Researcher: How can an antibody grip a helical surface that mixes greasy side chains with charges of both signs? The target is an HTH_XRE domain containing protein from an uncultured Caudovirales phage.

Its sequence is METTTQAAIRVIREKAERSGFTLSDVAYAAGVDKAQVSRWSTGKVTPLYSAVIKLQEACDALVEVRLAQLQKEREQ

The starting antibody Fv is VH: QVQLQESGPGLVAPSQSLSITCTVSGFSETFYYDNWVRQPPGKGLEWLGMIYNAGKTKYNSALKSRLSISKDNSKSQVFLKMNSLHTDDTARYYCARYVPGGKIYWGQGTTLTVSS VL: DIVLTQSPASLSASVGETVTITCRASGNIDNELAWYQQKQGKSPQLLVYYASNLADGVPSRFSGSGSGTQYSLKINSLQPDDFGSYYCQHFYDGPYTFGGGTKLEIK

Here is the predicted structure of the unmutated complex.
């Protein structure tokens, strides 16, 4: 059974992947090692809520930048 | 085009300090982190440390007490300082900017010789 | 710290051969592994990231594979331009150490 935290990280990973990013890319954008995010995903460590929010915000920012880049390329 | 250029002293006496500046131009990505890597003559690559865009740093465990990485975003510069130099610190020093999505930009490197 | 052990340290091969270089990690790195090529006197160049993703502009005769603690770089049909040194690096948990390198020489 997946915890609420594990589900949040899975949703973050899926969003990133739709835009061509890995969960590692999100982790580095959020300023954490992939090792830490992996421990959260497997349930070995429970993150602070604020850490999950930072991860979500980094994912949203990466996706937003990618979408803006793609739109600029199409207009050319 | 993205360009990274290292600038350092070239030759330094043992026990003194090294300061190298990496200047970045032509770069427009929002997310990145900068790394310092060195390579002694004829030897492999050695990771020295990194700085995230927000300023958090990580260092090579064996060198941590002698290293400091900082940056000035207004000048697009990243700095490496290493104290208490030994002749074993003779190497080519590189900066590298890593960008999410599998992009890495390397400088050409600058040679440091530590000699009496 | 995670240690990366590359093998072989050196390798001689002929143009047209297929070679494989390995990188073994002292602990799980969950595909957070890159491969670099370095020509004499030049900066390293990224070949593969996240264990198996080719970097832009890298010929498809290069491929990366592996998981957990064991990773490989395969070069099919060696070309003259492929001779040089190869390094792995992990990005799983800092410090982000490199392997010791593999020198690929023409036979």
């Amino acid at each position: 059974m997946e915890t609420t935290t594990q589900a949040a990280i899975r949703v973050i990973r899926e969003k990133a992947e739709r835009s061509g990013f890995t969960l590692s890319d999100v982790a580095y954008a959020a300023g954490v090692d992939k090792a830490q995010v992996s421990r959260w995903s497997t349930g070995k460590v429970t993150p602070l809520y604020s850490a999950v929010i930072k991860l979500q915000e980094a994912c949203d920012a990466l996706v937003e930048v990618r979408l803006a880049q793609l739109q600029k390329e199409r207009e050319q | 085009q993205v360009q990274l250029q290292e600038s350092g002293p070239g030759l330094v006496a043992p026990s003194q300090s090294l300061s190298i500046t990496c200047t970045v131009s032509g770069f427009s990505e929002t997310f990145y982190y900068d790394n310092w890597v060195r390579q002694p003559p004829g030897k492999g690559l050695e990771w020295l440390g990194m700085i995230y865009n927000a300023g958090k740093t990580k260092y090579n465990s064996a060198l941590k007490s002698r290293l400091s990485i900082s940056k000035d975003n207004s000048k697009s510069q990243v700095f490496l300082k290493m104290n208490s130099l030994h002749t074993d610190d003779t190497a080519r020093y590189y900066c590298a900017r890593y960008v999410p999505g599998g992009k890495i930009y390397w400088g050409q490197g600058t040679t440091l010789t530590v000699s009496s | 710290d995670i240690v990366l052990t590359q093998s072989p340290a050196s390798l001689s091969a002929s143009v047209g051969e297929t070679v494989t270089i390995t990188c073994r990690a002292s602990g799980n790195i969950d595909n957070e592994l890159a491969w670099y090529q370095q020509k004499q006197g030049k900066s390293p160049q990224l070949l593969v990231y996240y264990a198996s993703n080719l970097a832009d502009g890298v010929p498809s005769r290069f491929s990366g594979s592996g998981s957990g603690t064991q990773y490989s770089l395969k070069i099919n049909s060696l070309q003259p331009d492929d001779f040089g040194s190869y390094y792995c690096q992990h990005f799983y948990d800092g410090p982000y150490t490199f392997g010791g390198g593999t020198k690929l020489e023409i036979k």

Modeller: It has to cover the nonpolar patches while finding partners for the polar groups between them. Every structure and outcome here is a computed prediction, plausible but unverified. Numbering runs sequentially along each chain; H: and L: mark the antibody's heavy and light chains, and unprefixed residues are the target's.

Researcher: The first candidate combines H:Gly101Ser and L:Tyr50Phe. The glycine's backbone hydrogen-bonds to Asp25, and the tyrosine rests on Thr22. Which should bind more tightly, this or the starting design?

Modeller: The starting design, by a wide predicted margin. The candidate finds no reliable binding position. One replacement adds a hydroxyl and the other removes one, but their effects cannot be separated.

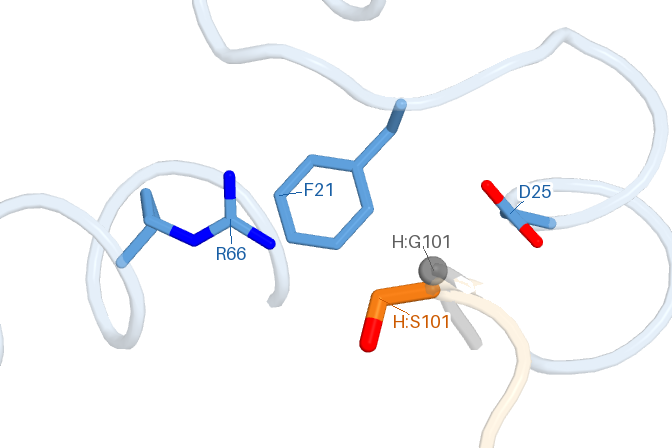
H:Gly101Ser is overlaid on the earlier pose near Phe21, Asp25 and Arg66, with the old residue gray, the new orange and the target's residues blue. In every panel, a dashed line is a polar contact in that particular model; the description keeps to bonds found in a majority of the models.

Researcher: Take L:Tyr92Met with L:Asp93Lys. The tyrosine lies against Lys34, Ala35 and Ser38, hydrogen-bonding to the last two. The aspartate touches Ala35, near the like-charged Asp33. What happens to engagement?

Modeller: It probably becomes much weaker, and the modelled placement is uncertain. Lysine might seem a good match for Asp33, but any benefit may be outweighed by losing the tyrosine's ring and hydroxyl.

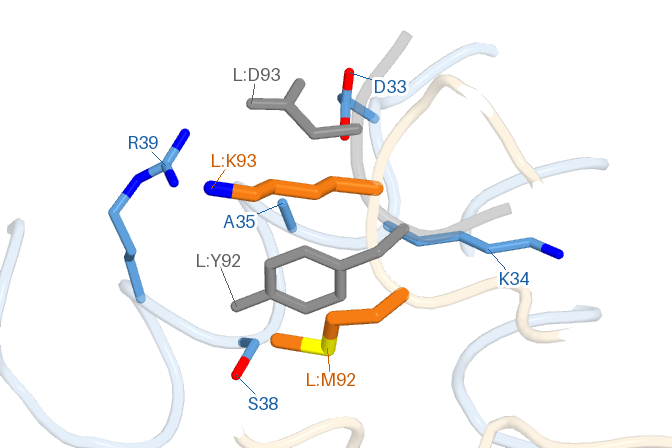
L:Tyr92Met and L:Asp93Lys are shown with Asp33, Lys34, Ala35, Ser38 and Arg39.

Researcher: H:Phe31 covers Ala29, Ala61 and Leu62, while H:Pro100 meets Phe21, Asp25 and Leu62. Could H:Phe31Val with H:Pro100Ile tighten the hold?

Modeller: No, the predicted hold is far looser, with no dependable pose. Valine has less reach than phenylalanine, and isoleucine lacks proline's backbone constraint. Either could spoil the fit around Leu62.

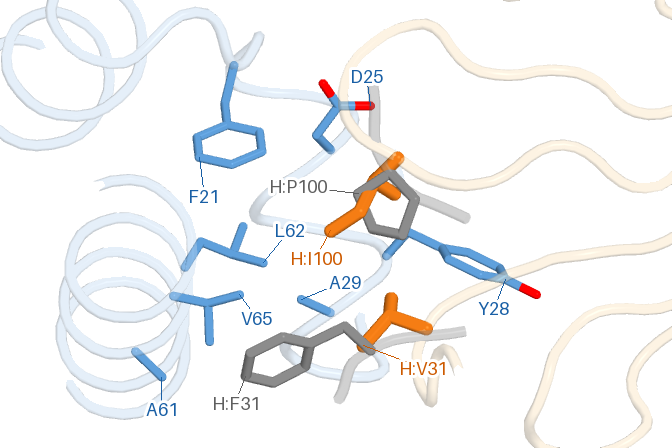
H:Phe31Val and H:Pro100Ile are shown with Phe21, Asp25, Ala29, Ala61 and Leu62.

Researcher: H:Glu29Leu replaces a hydrogen-bond partner of Gln69, and L:Asp93Trp replaces the aspartate on Ala35. How does this pair compare with the starting design?

Modeller: The starting design is expected to bind far better, so it remains the current lead. The candidate's position is unresolved. Leucine cannot supply that side-chain hydrogen bond, and tryptophan may crowd its site, though neither explanation is isolated.

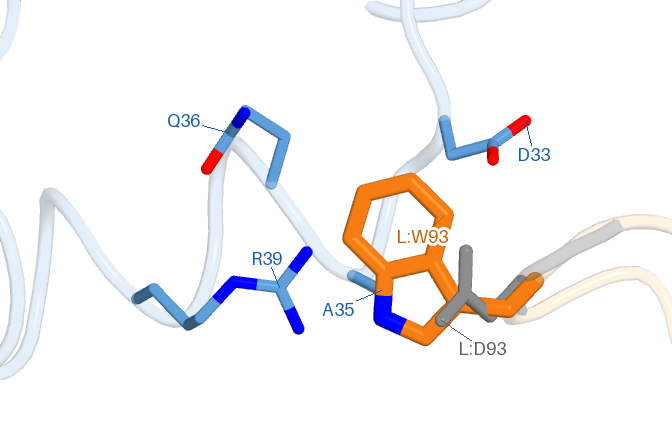
L:Asp93Trp is overlaid on the earlier pose beside Asp33, Ala35, Gln36 and Arg39.

Researcher: What follows from H:Gly101Leu with L:Asp93Glu, replacing the glycine bonded to Asp25 and the aspartate on Ala35?

Modeller: Probably stronger engagement, and both carry forward. H:Leu101 settles against Gly20, Phe21 and Arg66, while H:Phe31 also reaches Val65. L:Glu93 keeps the Ala35 contact. Leucine plausibly covers surface that glycine leaves bare, and the longer acid may position its charge more freely, so the credit could be shared.

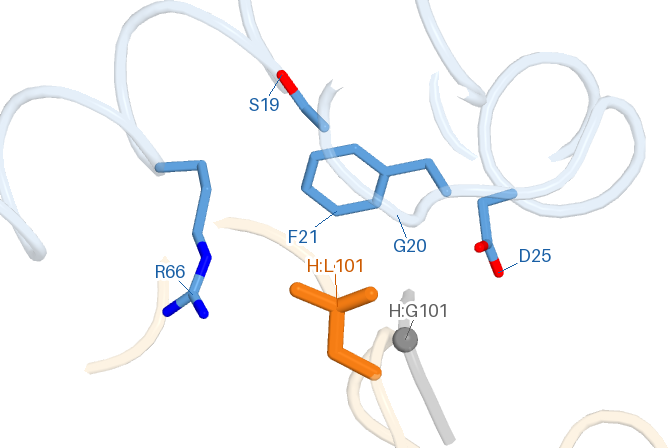
H:Gly101Leu is shown with Gly20, Phe21, Asp25 and Arg66.

Researcher: In the current lead, H:Tyr52 contacts Tyr28 and Gly31, and L:Tyr96 leans on and hydrogen-bonds to Tyr28. Could H:Tyr52Trp with L:Tyr96Trp give a firmer grip?

Modeller: Yes, the prediction is a tighter hold, making this the current lead. H:Trp52 spreads across Tyr28, Gly31, Val32 and Asp33. L:Trp96 stays against Tyr28 without the hydrogen bond. The broader rings may enclose this region better, although their separate contributions are unknown.

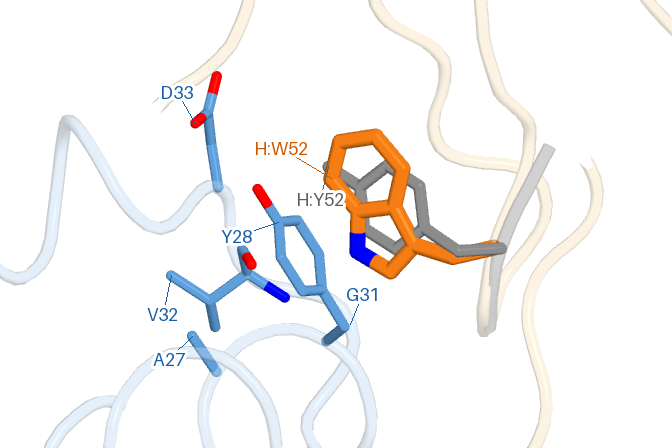
H:Tyr52Trp is shown with Tyr28, Gly31, Val32 and Asp33.

Researcher: L:Glu32 now touches Thr22 and hydrogen-bonds to Ser24. Which binds more tightly, L:Glu32Asp or the current lead?

Modeller: L:Glu32Asp is predicted to, and it is kept. Aspartate retains the Ser24 bond and lies against Lys34. L:Asp30 gains a salt bridge and a backbone hydrogen bond with Lys34, and the H:Leu101 backbone bonds to Asp25. Some contacts with Gly31 and the L:Tyr50 bond to Asp25 disappear. The shorter acid seems to let the neighbouring loops seat better.

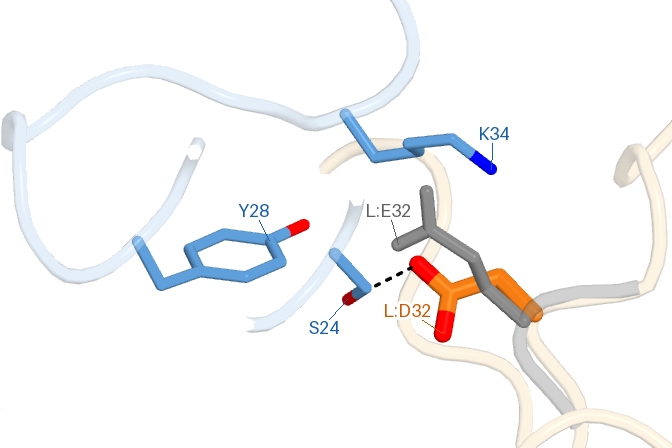
L:Glu32Asp is shown with Ser24, Tyr28 and Lys34, the old binder overlaid on the new pose.

Researcher: L:Tyr50 now rests on Thr22 and Ser24 and hydrogen-bonds to Lys34. L:Tyr92 covers Lys34, Ala35 and Ser38, with backbone bonds to Tyr28, Lys34 and Ala35. What would L:Tyr50Ser with L:Tyr92Gln do?

Modeller: Probably weaken engagement greatly. Serine only grazes Thr22, and glutamine scarcely reaches Lys34 and Ser38. New contacts elsewhere, including H:Tyr98 with Asp25, fail to compensate. Polarity alone apparently cannot replace this pair of rings.

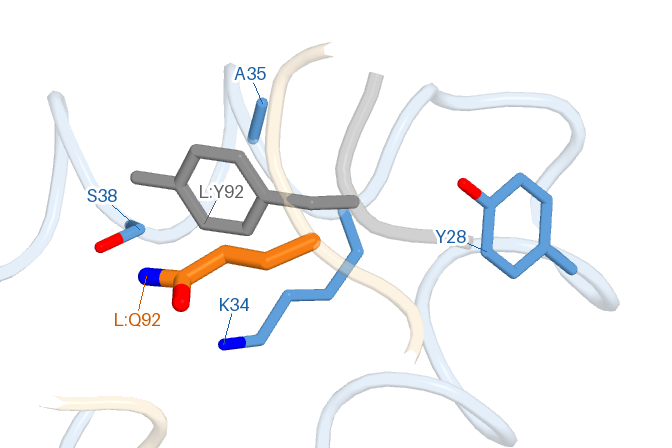
L:Tyr92Gln is shown with Tyr28, Lys34, Ala35 and Ser38.

Researcher: H:Leu101 sits against Gly20, Phe21 and Arg66, its backbone bonded to Asp25. Could H:Leu101His strengthen the hold?

Modeller: No, the computed hold is looser. Histidine keeps the Gly20, Phe21 and Asp25 contacts and adds a hydrogen bond to the Gly20 backbone, but loses Arg66. Nonpolar coverage appears to be worth more here than the added bond.

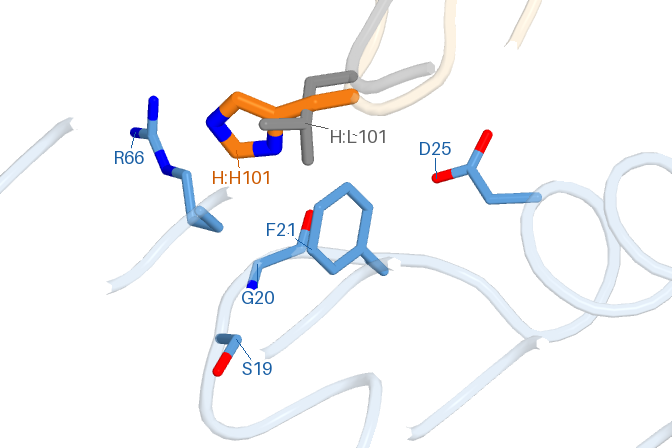
H:Leu101His is shown with Gly20, Phe21, Asp25 and Arg66.

Researcher: H:Trp52 now covers Tyr28 and Gly31 and hydrogen-bonds to the Tyr28 backbone. Compare H:Trp52Val with the current lead.

Modeller: The current lead should bind far more tightly in the model. Valine hardly reaches Tyr28, and the antibody shifts. L:Asp30 trades Lys34 for Arg13, and H:Leu101 loses its Asp25 bond. The large ring probably helps position the whole interface.

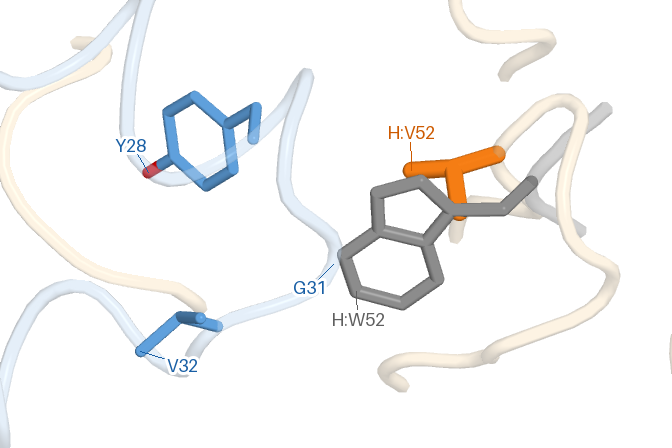
H:Trp52Val is shown with Tyr28, Gly31 and Val32.

Researcher: L:Asp32 bonds to Ser24 and touches Lys34. What do you expect from L:Asp32Leu?

Modeller: Probably much weaker engagement, with no trustworthy pose. Leucine is roughly aspartate's shape, but its side chain can neither accept a hydrogen bond nor complement lysine's charge. That suggests polar chemistry matters here.

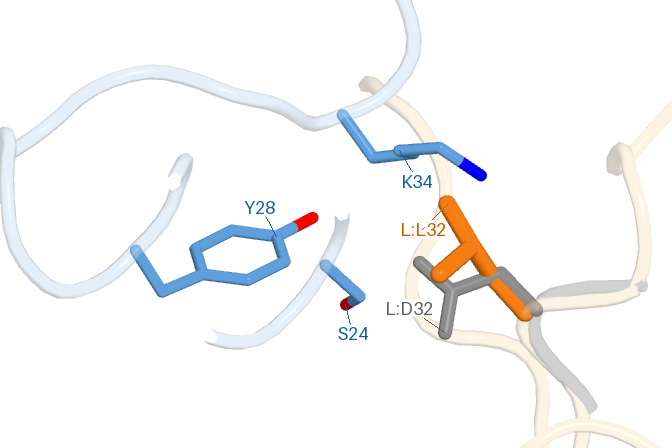
L:Asp32Leu is overlaid on the earlier pose beside Ser24, Tyr28 and Lys34.

Researcher: L:Tyr92 spans Lys34, Ala35 and Ser38 and bonds to Tyr28, whereas L:Gly94 just brushes Asp33. Could L:Tyr92Pro with L:Gly94Asn hold more tightly?

Modeller: No, the predicted hold is much looser, and the pose moves. Proline keeps only the backbone bond to Tyr28, while asparagine skims Tyr28 and Asp33. Proline lacks both the aromatic ring and a backbone NH, and replacing glycine may also strain the loop.

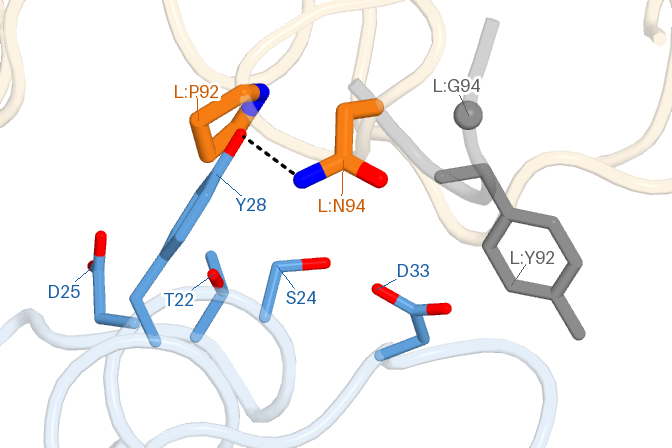
L:Tyr92Pro and L:Gly94Asn are shown with Ser24, Asp25, Tyr28 and Asp33, the old binder overlaid on the new pose.

Researcher: H:Tyr98 has no consistent target contact, and L:Phe91 bonds to Tyr28 through its backbone. Which is tighter, the current lead or H:Tyr98His with L:Phe91Ile?

Modeller: The candidate is predicted to be, and becomes the current lead. L:Ile91 preserves the backbone bond and also nestles against Tyr28, so its branched shape may fit better. H:His98 still makes no lasting contact, but an indirect contribution cannot be excluded.

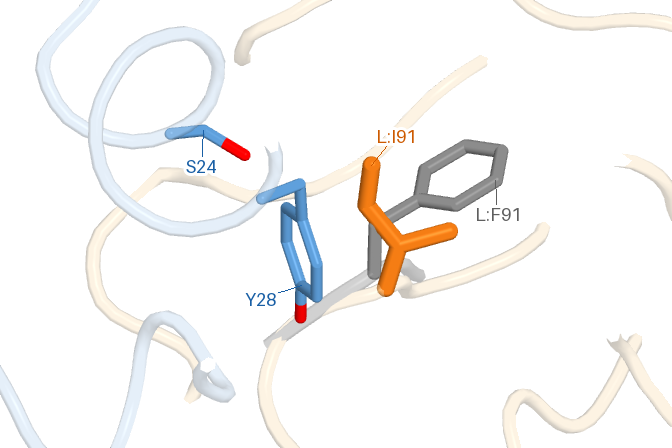
L:Phe91Ile is shown with Ser24 and Tyr28.

Researcher: H:Tyr33 also lies against Tyr28. What does H:Tyr33Ile do to engagement?

Modeller: Probably little, so the current lead stays. Isoleucine maintains that contact. L:Asp32 gains a salt bridge to Lys34, while L:Tyr50 loses Ser24 and Lys34, among other exchanges that may cancel out. An aromatic ring seems optional at H:33.

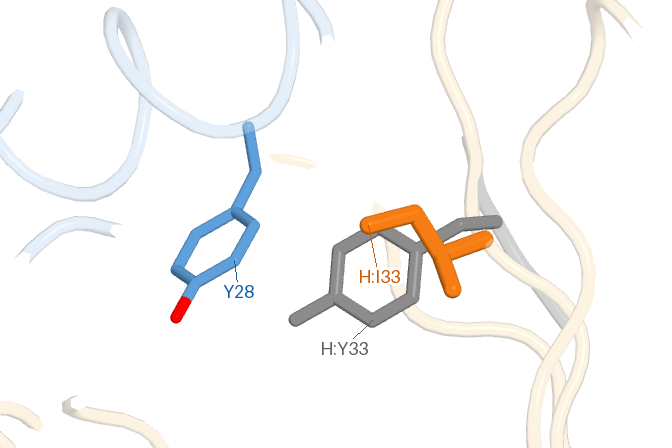
H:Tyr33Ile is shown with Tyr28.

Researcher: L:Asp32 engages Ser24 and Lys34, and L:Tyr50 touches Thr22 and Ser24 while bonding to Lys34. Could L:Asp32Trp with L:Tyr50Phe improve the grip?

Modeller: No, a far looser hold is predicted, without a credible pose. The pair removes an acid and a hydroxyl beside Lys34 and adds bulk, probably a poor match for this polar patch.

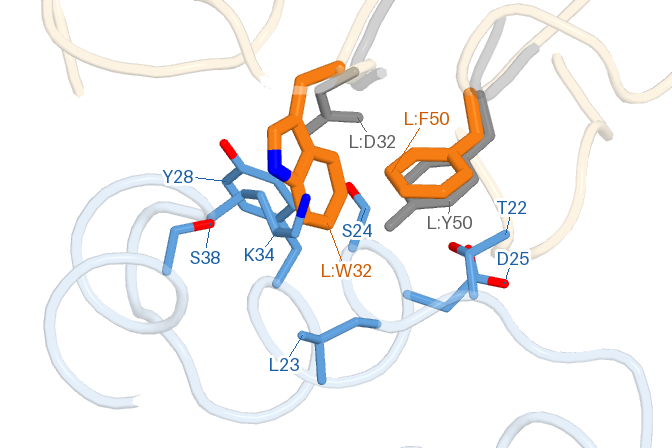
L:Asp32Trp and L:Tyr50Phe are overlaid on the earlier pose with Thr22, Ser24, Tyr28 and Lys34.

Researcher: Which design comes out best overall?

Modeller: The one carrying H:Tyr52Trp, H:Tyr98His, H:Gly101Leu, L:Glu32Asp, L:Phe91Ile, L:Asp93Glu and L:Tyr96Trp. It is predicted to bind far better than the start, with a confidently modelled interface.

Its sequence is VH: QVQLQESGPGLVAPSQSLSITCTVSGFSETFYYDNWVRQPPGKGLEWLGMIWNAGKTKYNSALKSRLSISKDNSKSQVFLKMNSLHTDDTARYYCARHVPLGKIYWGQGTTLTVSS VL: DIVLTQSPASLSASVGETVTITCRASGNIDNDLAWYQQKQGKSPQLLVYYASNLADGVPSRFSGSGSGTQYSLKINSLQPDDFGSYYCQHIYEGPWTFGGGTKLEIK

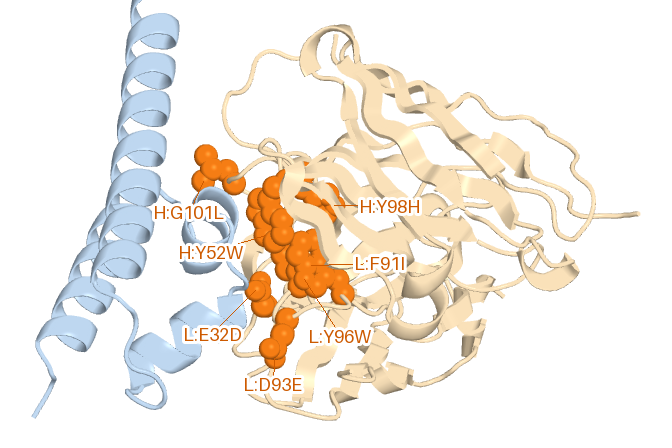
The final complex shows the target in pale blue, the binder in pale orange and the changed side chains as orange spheres.

Researcher: What does this target want from a binder?

Modeller: The predictions favor a nonpolar enclosure for Tyr28, built from H:Trp52, L:Ile91, L:Trp96 and either tyrosine or isoleucine at H:33. They favor H:Phe31, H:Pro100 and H:Leu101 across the surface around Phe21 and Leu62.

Around Ser24 and Lys34, they favor a short acid at L:32, supported by L:Asp30 and L:Tyr50, with L:Tyr92 lying along Lys34, Ala35 and Ser38. H:Lys58 pairs with Asp33, and L:Glu93 pairs with Arg39 despite remaining near Asp33.

They argue against shrinking H:52 to valine, putting histidine at H:101, or making L:32 hydrophobic. Replacing H:Phe31, H:Pro100, L:Tyr50 or L:Tyr92 also looks risky, though that evidence comes only from paired replacements.